The target is a bacterial protein-S-isoprenylcysteine methyltransferase.

Target sequence: MSDEKASIPGIIAPPPLLYIGAFAVGGAVHAVSPQPIITSDSAIRLFGALLLVSSSIFARWAFVTMQQLGTSASPRRQSVALSTSGPFAFSRNPIYLAMTGLYIGAAALFNSWWPMLSLIPLLLLMHWGVVLREERYLLAQFGDAYASYKTTVRRWL

Starting binder: KEIIKKIILKEFKEQLEILKKILMKLLKGLLKIKIRINNPNPPSKREQERIEREIKEKEERFKKFLEILMEIAQEIYEIFLDIILA

The two are predicted to dock like this:
């Protein structure tokens, strides 16, 4: 089957599947051999809750920004607006960055090292299996406009 | 475009069910390995019954945990589809 559905990048899996799978593997290992991050349950849970709230706000900001940019008629204006628009000025992947923050917050709220260890292979899968493939697609689709954005804003942070 | 979204979400839900089955098997495998390491000798009938009860309890808790995670994954993926298909 050709990958000529140009609107869908050739990524290895939907990112929510990857994040949920990695967290669930950590949860399974924790269920067998619990390894809390710290013995003071309330401190780590507060940190996790604050990170969840902060990451949710950041995710909403990124989502609203993408909806606003999605209504632009001009690719040249989209490129300029992208580099100066909210969370996209800080990261080329603000939504995935927010998902990582939610993951870390959930792991802290759960008070378990195992999802934190699963984060390492998750981030490698995201980097090589999703983010780089999406970048190749965007570069092919938008050319110099996206290339300029790449030089201005970092992939993650 | 709503029809395409529903089809993709249905397929995603099917993928989540497959993942749930794999993760339940993973949990069972990990529990068997832990029990084997901690109890190299064959257990008595009374110990075997306790071990089976503990496995069942952990499986049920993990199953509920997975159900919550998979509801969250469906909600997140629907948000992604709204962006992609817009």

All structures and binding effects here come from computational prediction, not laboratory measurement.

## Trial 1: Both helices

Problem: The starting binder, our first template, takes leucine 27 to tyrosine, leucine 30 to methionine, alanine 73 to glutamine and isoleucine 83 to threonine. The originals touch target Ala28, Val29, Ile20 and Phe63/Met66, respectively. Are these mutations worth keeping?

Solution: No, predicted binding declines sharply, and no reliable pose emerges. Larger or more polar side chains may fit these hydrophobic contacts poorly.

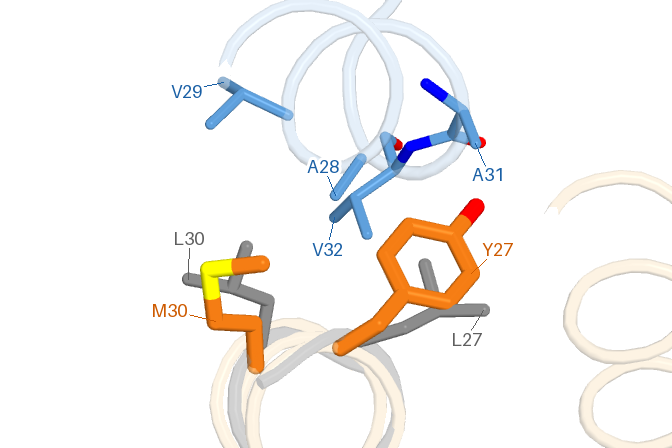
Leucine 27 to tyrosine and leucine 30 to methionine, overlaid on the template's pose near target Ala28 and Val29, with old side chains gray, new ones orange and target residues blue. The close-ups each come from a single predicted structure, whose polar contacts are dashed; the discussion ignores those that don't recur across predictions.

## Trial 2: Positions 73 and 80

Problem: Binder Ala73 touches target Ile20, while Phe80 rests against target Pro16, Ile95 and Met99. Do alanine 73 to serine and phenylalanine 80 to alanine make a gain-of-binding variant?

Solution: Yes, the predicted gain is large, and this becomes the template. Ser73 keeps Ile20, Ala80 meets target Phe63, and binder Leu16 reaches Ile20. Removing the bulky ring may let the helices settle better, though neither mutation is tested alone.

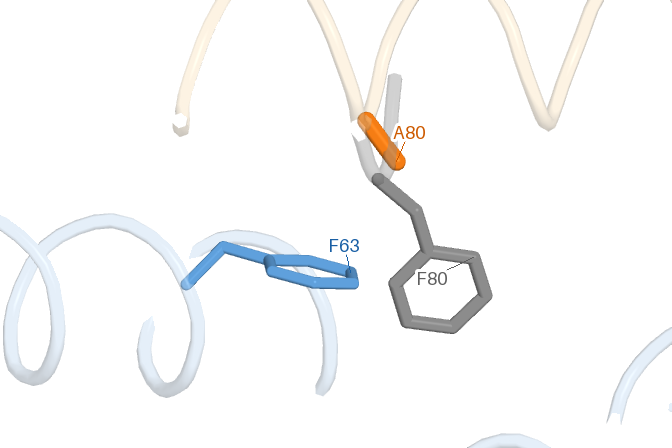
Phenylalanine 80 to alanine beside target Phe63, with the old binder overlaid on the new pose.

## Trial 3: Positions 23 and 69

Problem: Binder Leu23 touches target Ala24 and Val25, and Leu69 covers target Ile20, Phe23 and Ala24. Do leucine 23 to isoleucine and leucine 69 to tryptophan help, hurt or do neither?

Solution: They hurt predicted binding. Ile23 keeps its partners, while Trp69 hydrogen-bonds to Ile20's backbone but loses Ala24. Binder Phe12 and Leu16 leave target Leu17, suggesting the large ring disturbs nearby packing.

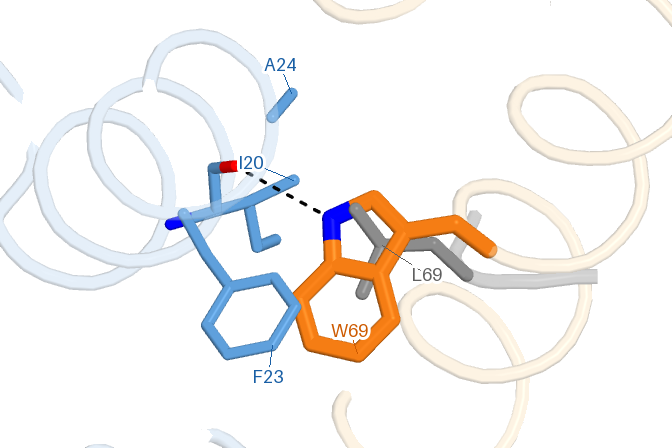
Leucine 69 to tryptophan beside target Ile20, Phe23 and Ala24.

## Trial 4: Positions 12, 19 and 77

Problem: Binder Phe12 touches target Pro16/Leu17, Leu19 touches Ile20/Gly21, and Tyr77 touches Pro16. What's the verdict on phenylalanine 12 to tyrosine, leucine 19 to glutamine and tyrosine 77 to methionine?

Solution: Unfavorable, with much weaker predicted binding. Tyr12 and Gln19 hydrogen-bond to target Leu17's backbone, but Gln19 abandons Ile20 and Gly21, and Met77 only grazes the target. The new bonds apparently cannot repay the lost packing.

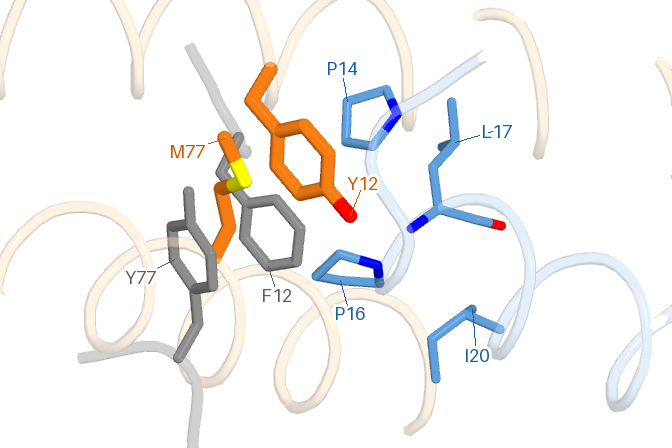
Phenylalanine 12 to tyrosine and tyrosine 77 to methionine near target Pro14, Pro16, Leu17 and Ile20.

## Trial 5: Glutamates on the first helix

Problem: Binder Gln15 and Leu16 touch target Leu17, with Leu16 also on Ile20; Leu27 and Leu30 touch target Ala28, with Leu30 also on Val29. Could glutamine 15 to glutamate, plus leucines 16, 27 and 30 to glutamate, cost the binder some grip?

Solution: Yes, the modelled grip loosens drastically, leaving no dependable pose. Burying negative charges against hydrocarbon side chains is probably too costly.

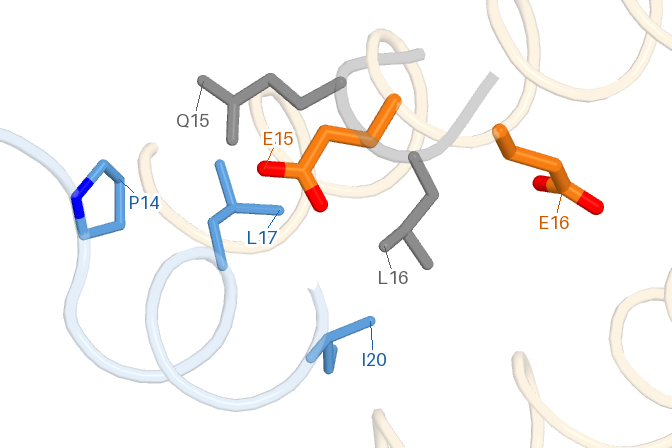
Glutamine 15 and leucine 16 to glutamate, overlaid on the template's pose near target Pro14, Leu17 and Ile20.

## Trial 6: Three isoleucines

Problem: Binder Ile8, Ile35 and Ile79 make no lasting target contact. Do isoleucine 8 to glutamate, isoleucine 35 to valine and isoleucine 79 to glutamate hurt binding?

Solution: No, they help predicted binding, and the template adopts them. The replacements also stay off the target. Binder Phe12 gains target Ile20 and Ile83 gains Arg60, while Tyr77 loses Pro16. Any benefit seems indirect.

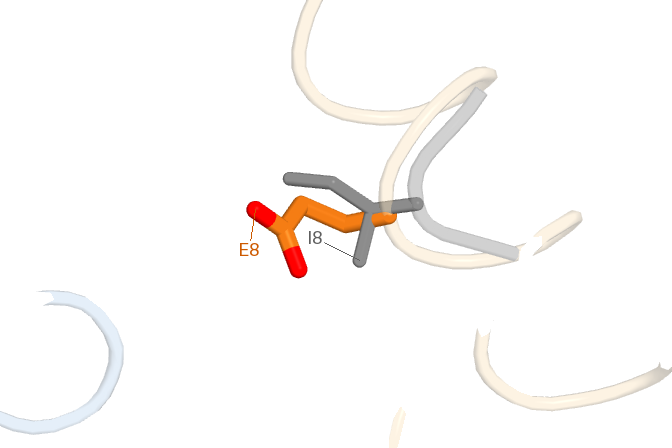
Isoleucine 8 to glutamate, with no target residue close enough to draw.

## Trial 7: Positions 19, 62 and 80

Problem: Binder Leu19 touches target Ile20/Gly21, Phe62 touches Gly27/Ala28, and Ala80 touches Phe63. Would leucine 19 to tyrosine, phenylalanine 62 to leucine and alanine 80 to proline be worth adopting?

Solution: No, predicted binding falls steeply and the binder cannot be placed reliably. Proline may distort the second helix, while the other swaps could spoil the fit against the target's glycines.

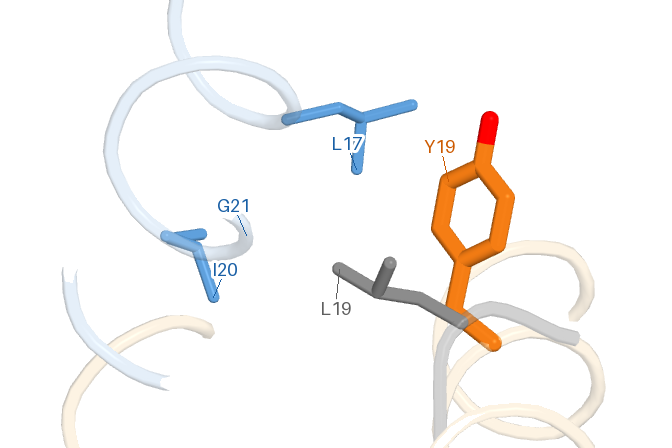
Leucine 19 to tyrosine, overlaid on the template's pose near target Leu17, Ile20 and Gly21.

## Trial 8: The second helix

Problem: Binder Leu69 covers target Ile20/Phe23/Ala24, Ala80 touches Phe63, and Ile83 touches Arg60/Phe63/Val64. Do leucine 69 to methionine, alanine 80 to glycine and isoleucine 83 to leucine count as a gain-of-binding variant?

Solution: No, a large loss is predicted. Met69 loses Phe23, Gly80 hardly reaches Phe63, and Leu83 keeps only Phe63. Shape seems to matter alongside hydrophobicity, and glycine may also loosen the helix.

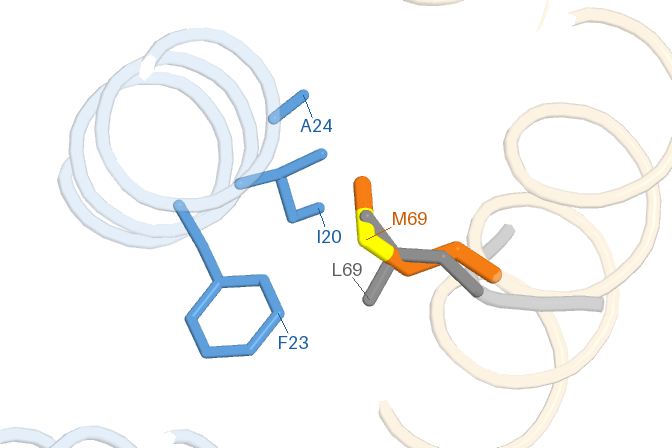
Leucine 69 to methionine beside target Ile20, Phe23 and Ala24.

## Trial 9: Positions 1, 41, 64 and 84

Problem: Binder Ile84 touches target Phe63, while Lys1, Asn41 and Lys64 have no stable target partners. How do lysine 1 to serine, asparagine 41 to histidine, lysine 64 to glutamate and isoleucine 84 to methionine rate?

Solution: They help predicted binding, and all join the template. Met84 keeps Phe63 and adds target Met66 and Gln67, while the others remain out of contact. Methionine's longer, flexible reach is a plausible but untested explanation.

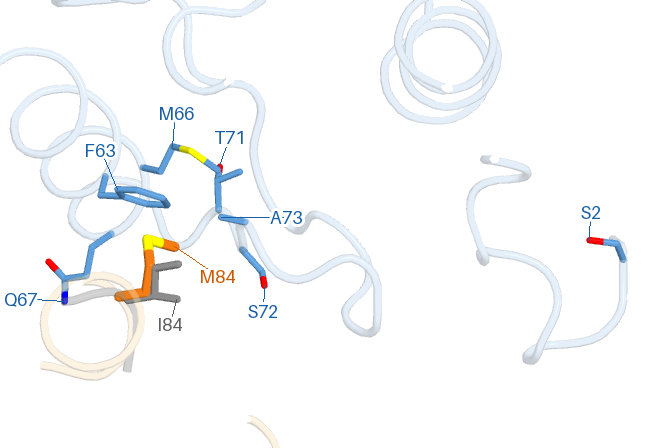
Isoleucine 84 to methionine near target Phe63, Met66 and Gln67.

## Trial 10: Positions 11, 23 and 62

Problem: Binder Glu11 makes no lasting contact, Leu23 touches target Ala24, and Phe62 covers target Gly27/Ala28. What's the verdict on glutamate 11 to aspartate, leucine 23 to methionine and phenylalanine 62 to serine?

Solution: Strongly unfavorable for predicted binding. Asp11 stays clear and Met23 adds target Val25, but Ser62 merely brushes target Ala31. Glycine and alanine leave room for a ring that serine probably cannot fill.

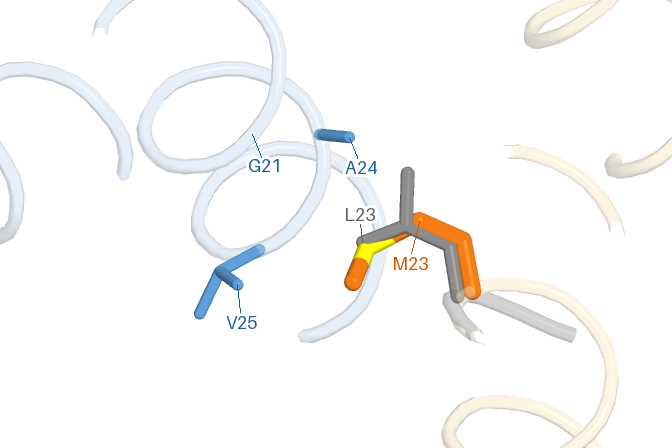
Leucine 23 to methionine beside target Gly21, Ala24 and Val25.

## Trial 11: Positions 8, 73, 80 and 84

Problem: Binder Glu8 lies off the interface, Ser73 touches target Ile20, Ala80 touches Phe63, and Met84 touches Phe63/Met66/Gln67. Could glutamate 8 to lysine, serine 73 to leucine, alanine 80 to glutamine and methionine 84 to asparagine loosen the grip?

Solution: Yes, the predicted grip weakens greatly, with no trustworthy pose. Larger residues may crowd positions 73 and 80, and asparagine lacks methionine's hydrophobic reach.

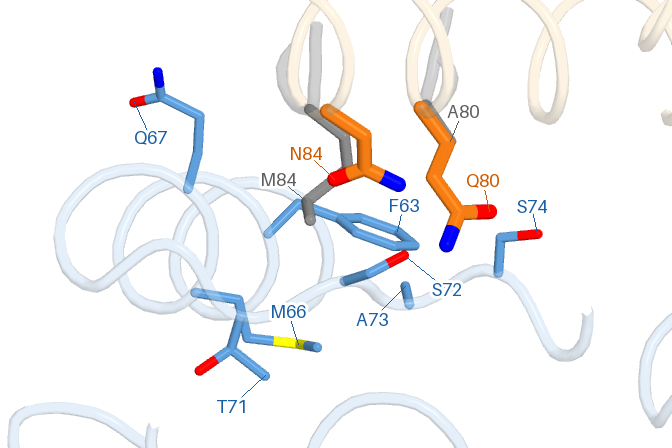
Methionine 84 to asparagine and alanine 80 to glutamine, overlaid on the template's pose near target Phe63, Met66 and Gln67.

## Trial 12: Positions 8, 58, 69 and 83

Problem: Binder Glu8 has no target partner, Lys58 skims target Ala31/Val32, Leu69 covers Ile20/Phe23/Ala24, and Ile83 touches Arg60/Phe63/Val64. Do glutamate 8 to histidine, lysine 58 to arginine, leucine 69 to glycine and isoleucine 83 to valine hurt?

Solution: Yes, predicted binding suffers, and the pose shifts. His8 stays clear, Arg58 hydrogen-bonds to the backbone of Ala31 and Val32, and Val83 contacts target Phe63, Met66 and Gln67. Gly69 scarcely touches the target, likely leaving a gap.

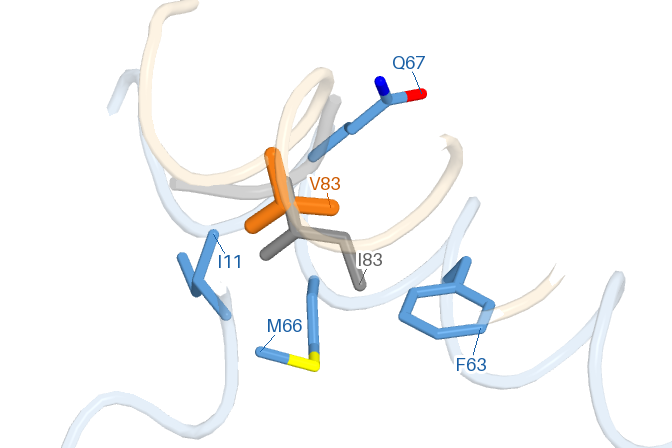
Isoleucine 83 to valine near target Phe63, Met66 and Gln67, with the old binder overlaid on the new pose.

## Trial 13: Positions 23, 26 and 34

Problem: Binder Leu23 touches target Ala24, Leu26 touches Val25, and Lys34 lies against Val32, hydrogen-bonding to its backbone. Are leucine 23 to glutamine, leucine 26 to asparagine and lysine 34 to leucine worth keeping?

Solution: No, predicted binding drops heavily. Gln23 gains a hydrogen bond to target Gly21's backbone, but Asn26 loses contact and Leu34 cannot make lysine's bond. The polar groups seem misplaced for this surface.

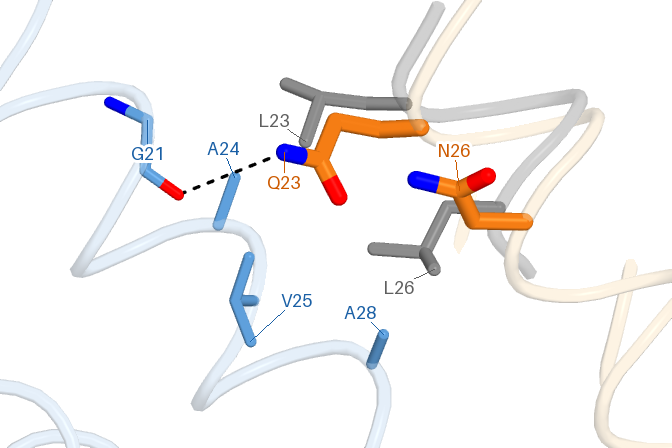
Leucine 23 to glutamine and leucine 26 to asparagine near target Gly21, Ala24, Val25 and Ala28.

## Trial 14: Positions 30 and 86

Problem: Binder Leu30 touches target Ala28/Val29, and Ala86's backbone hydrogen-bonds to target Gln67. Do leucine 30 to isoleucine and alanine 86 to serine give a gain-of-binding variant?

Solution: No, it loses binding in the prediction. Ser86 preserves the bond, but Ile30 trades its partners for target Val32. Isoleucine branches nearer the backbone, which may fit less well.

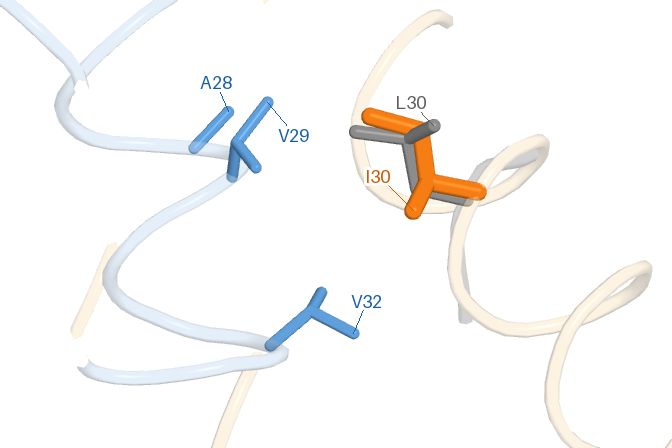
Leucine 30 to isoleucine beside target Ala28, Val29 and Val32.

## Trial 15: Positions 12, 16 and 83

Problem: Binder Phe12 touches target Pro16, Leu16 touches Ile20, and Ile83 touches Arg60/Phe63/Val64. Do phenylalanine 12 to asparagine, leucine 16 to tyrosine and isoleucine 83 to valine help, hurt or do neither?

Solution: They hurt predicted binding badly. Asn12 loses contact, Tyr16 moves to target Leu17, and Val83 contacts target Phe63 and Gln67 but loses Arg60 and Val64. Thinner packing on both helices is the likely cause.

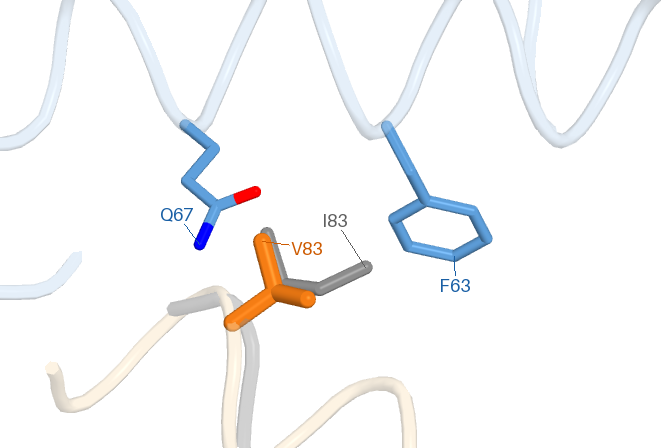
Isoleucine 83 to valine near target Phe63 and Gln67, with the old binder overlaid on the new pose.

## What the target wants

The best design carries the mutations from trials 2, 6 and 9. It is predicted to bind far better than the start, with a confidently modelled interface.

Final binder: SEIIKKIELKEFKEQLEILKKILMKLLKGLLKIKVRINNPHPPSKREQERIEREIKEKEERFKEFLEILMEISQEIYEEALDIMLA

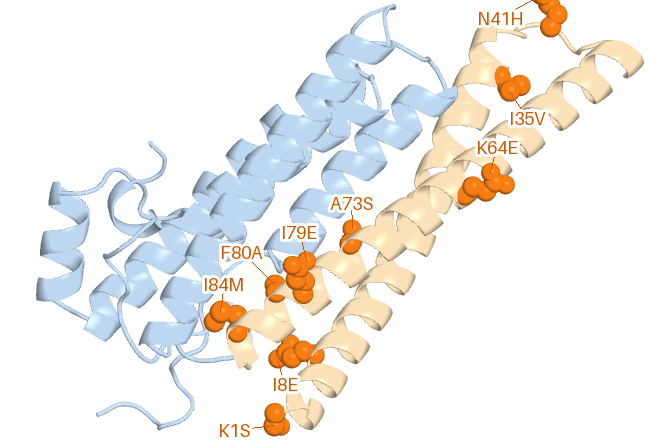
The final complex, with the target pale blue, the binder pale orange and side chains that differ from the start as orange spheres.

The predictions favor close hydrophobic packing along the target's Pro16 to Val32 helix. The binder's first helix supplies Phe12 and leucines 16, 19, 23, 26, 27, 30 and 31, with Lys34 bonding to target Val32's backbone. The second supplies aromatic Phe62 and Phe65 over target Gly27, Leu69 across target Ile20, Phe23 and Ala24, and a small Ser73 beside Ile20.

Around target Phe63, they favor a small Ala80, a branched Ile83 and a long Met84 on the binder, with Ala86's backbone bonding to target Gln67.

Because mutations come in groups, individual preferences remain inferences. The predictions argue against charges on the hydrophobic face, bulk at 73 or 80, glycine or proline in the contacting helices, and trading packing for hydrogen bonds. Added glutamates appear best kept away from the target, as at binder positions 8, 64 and 79.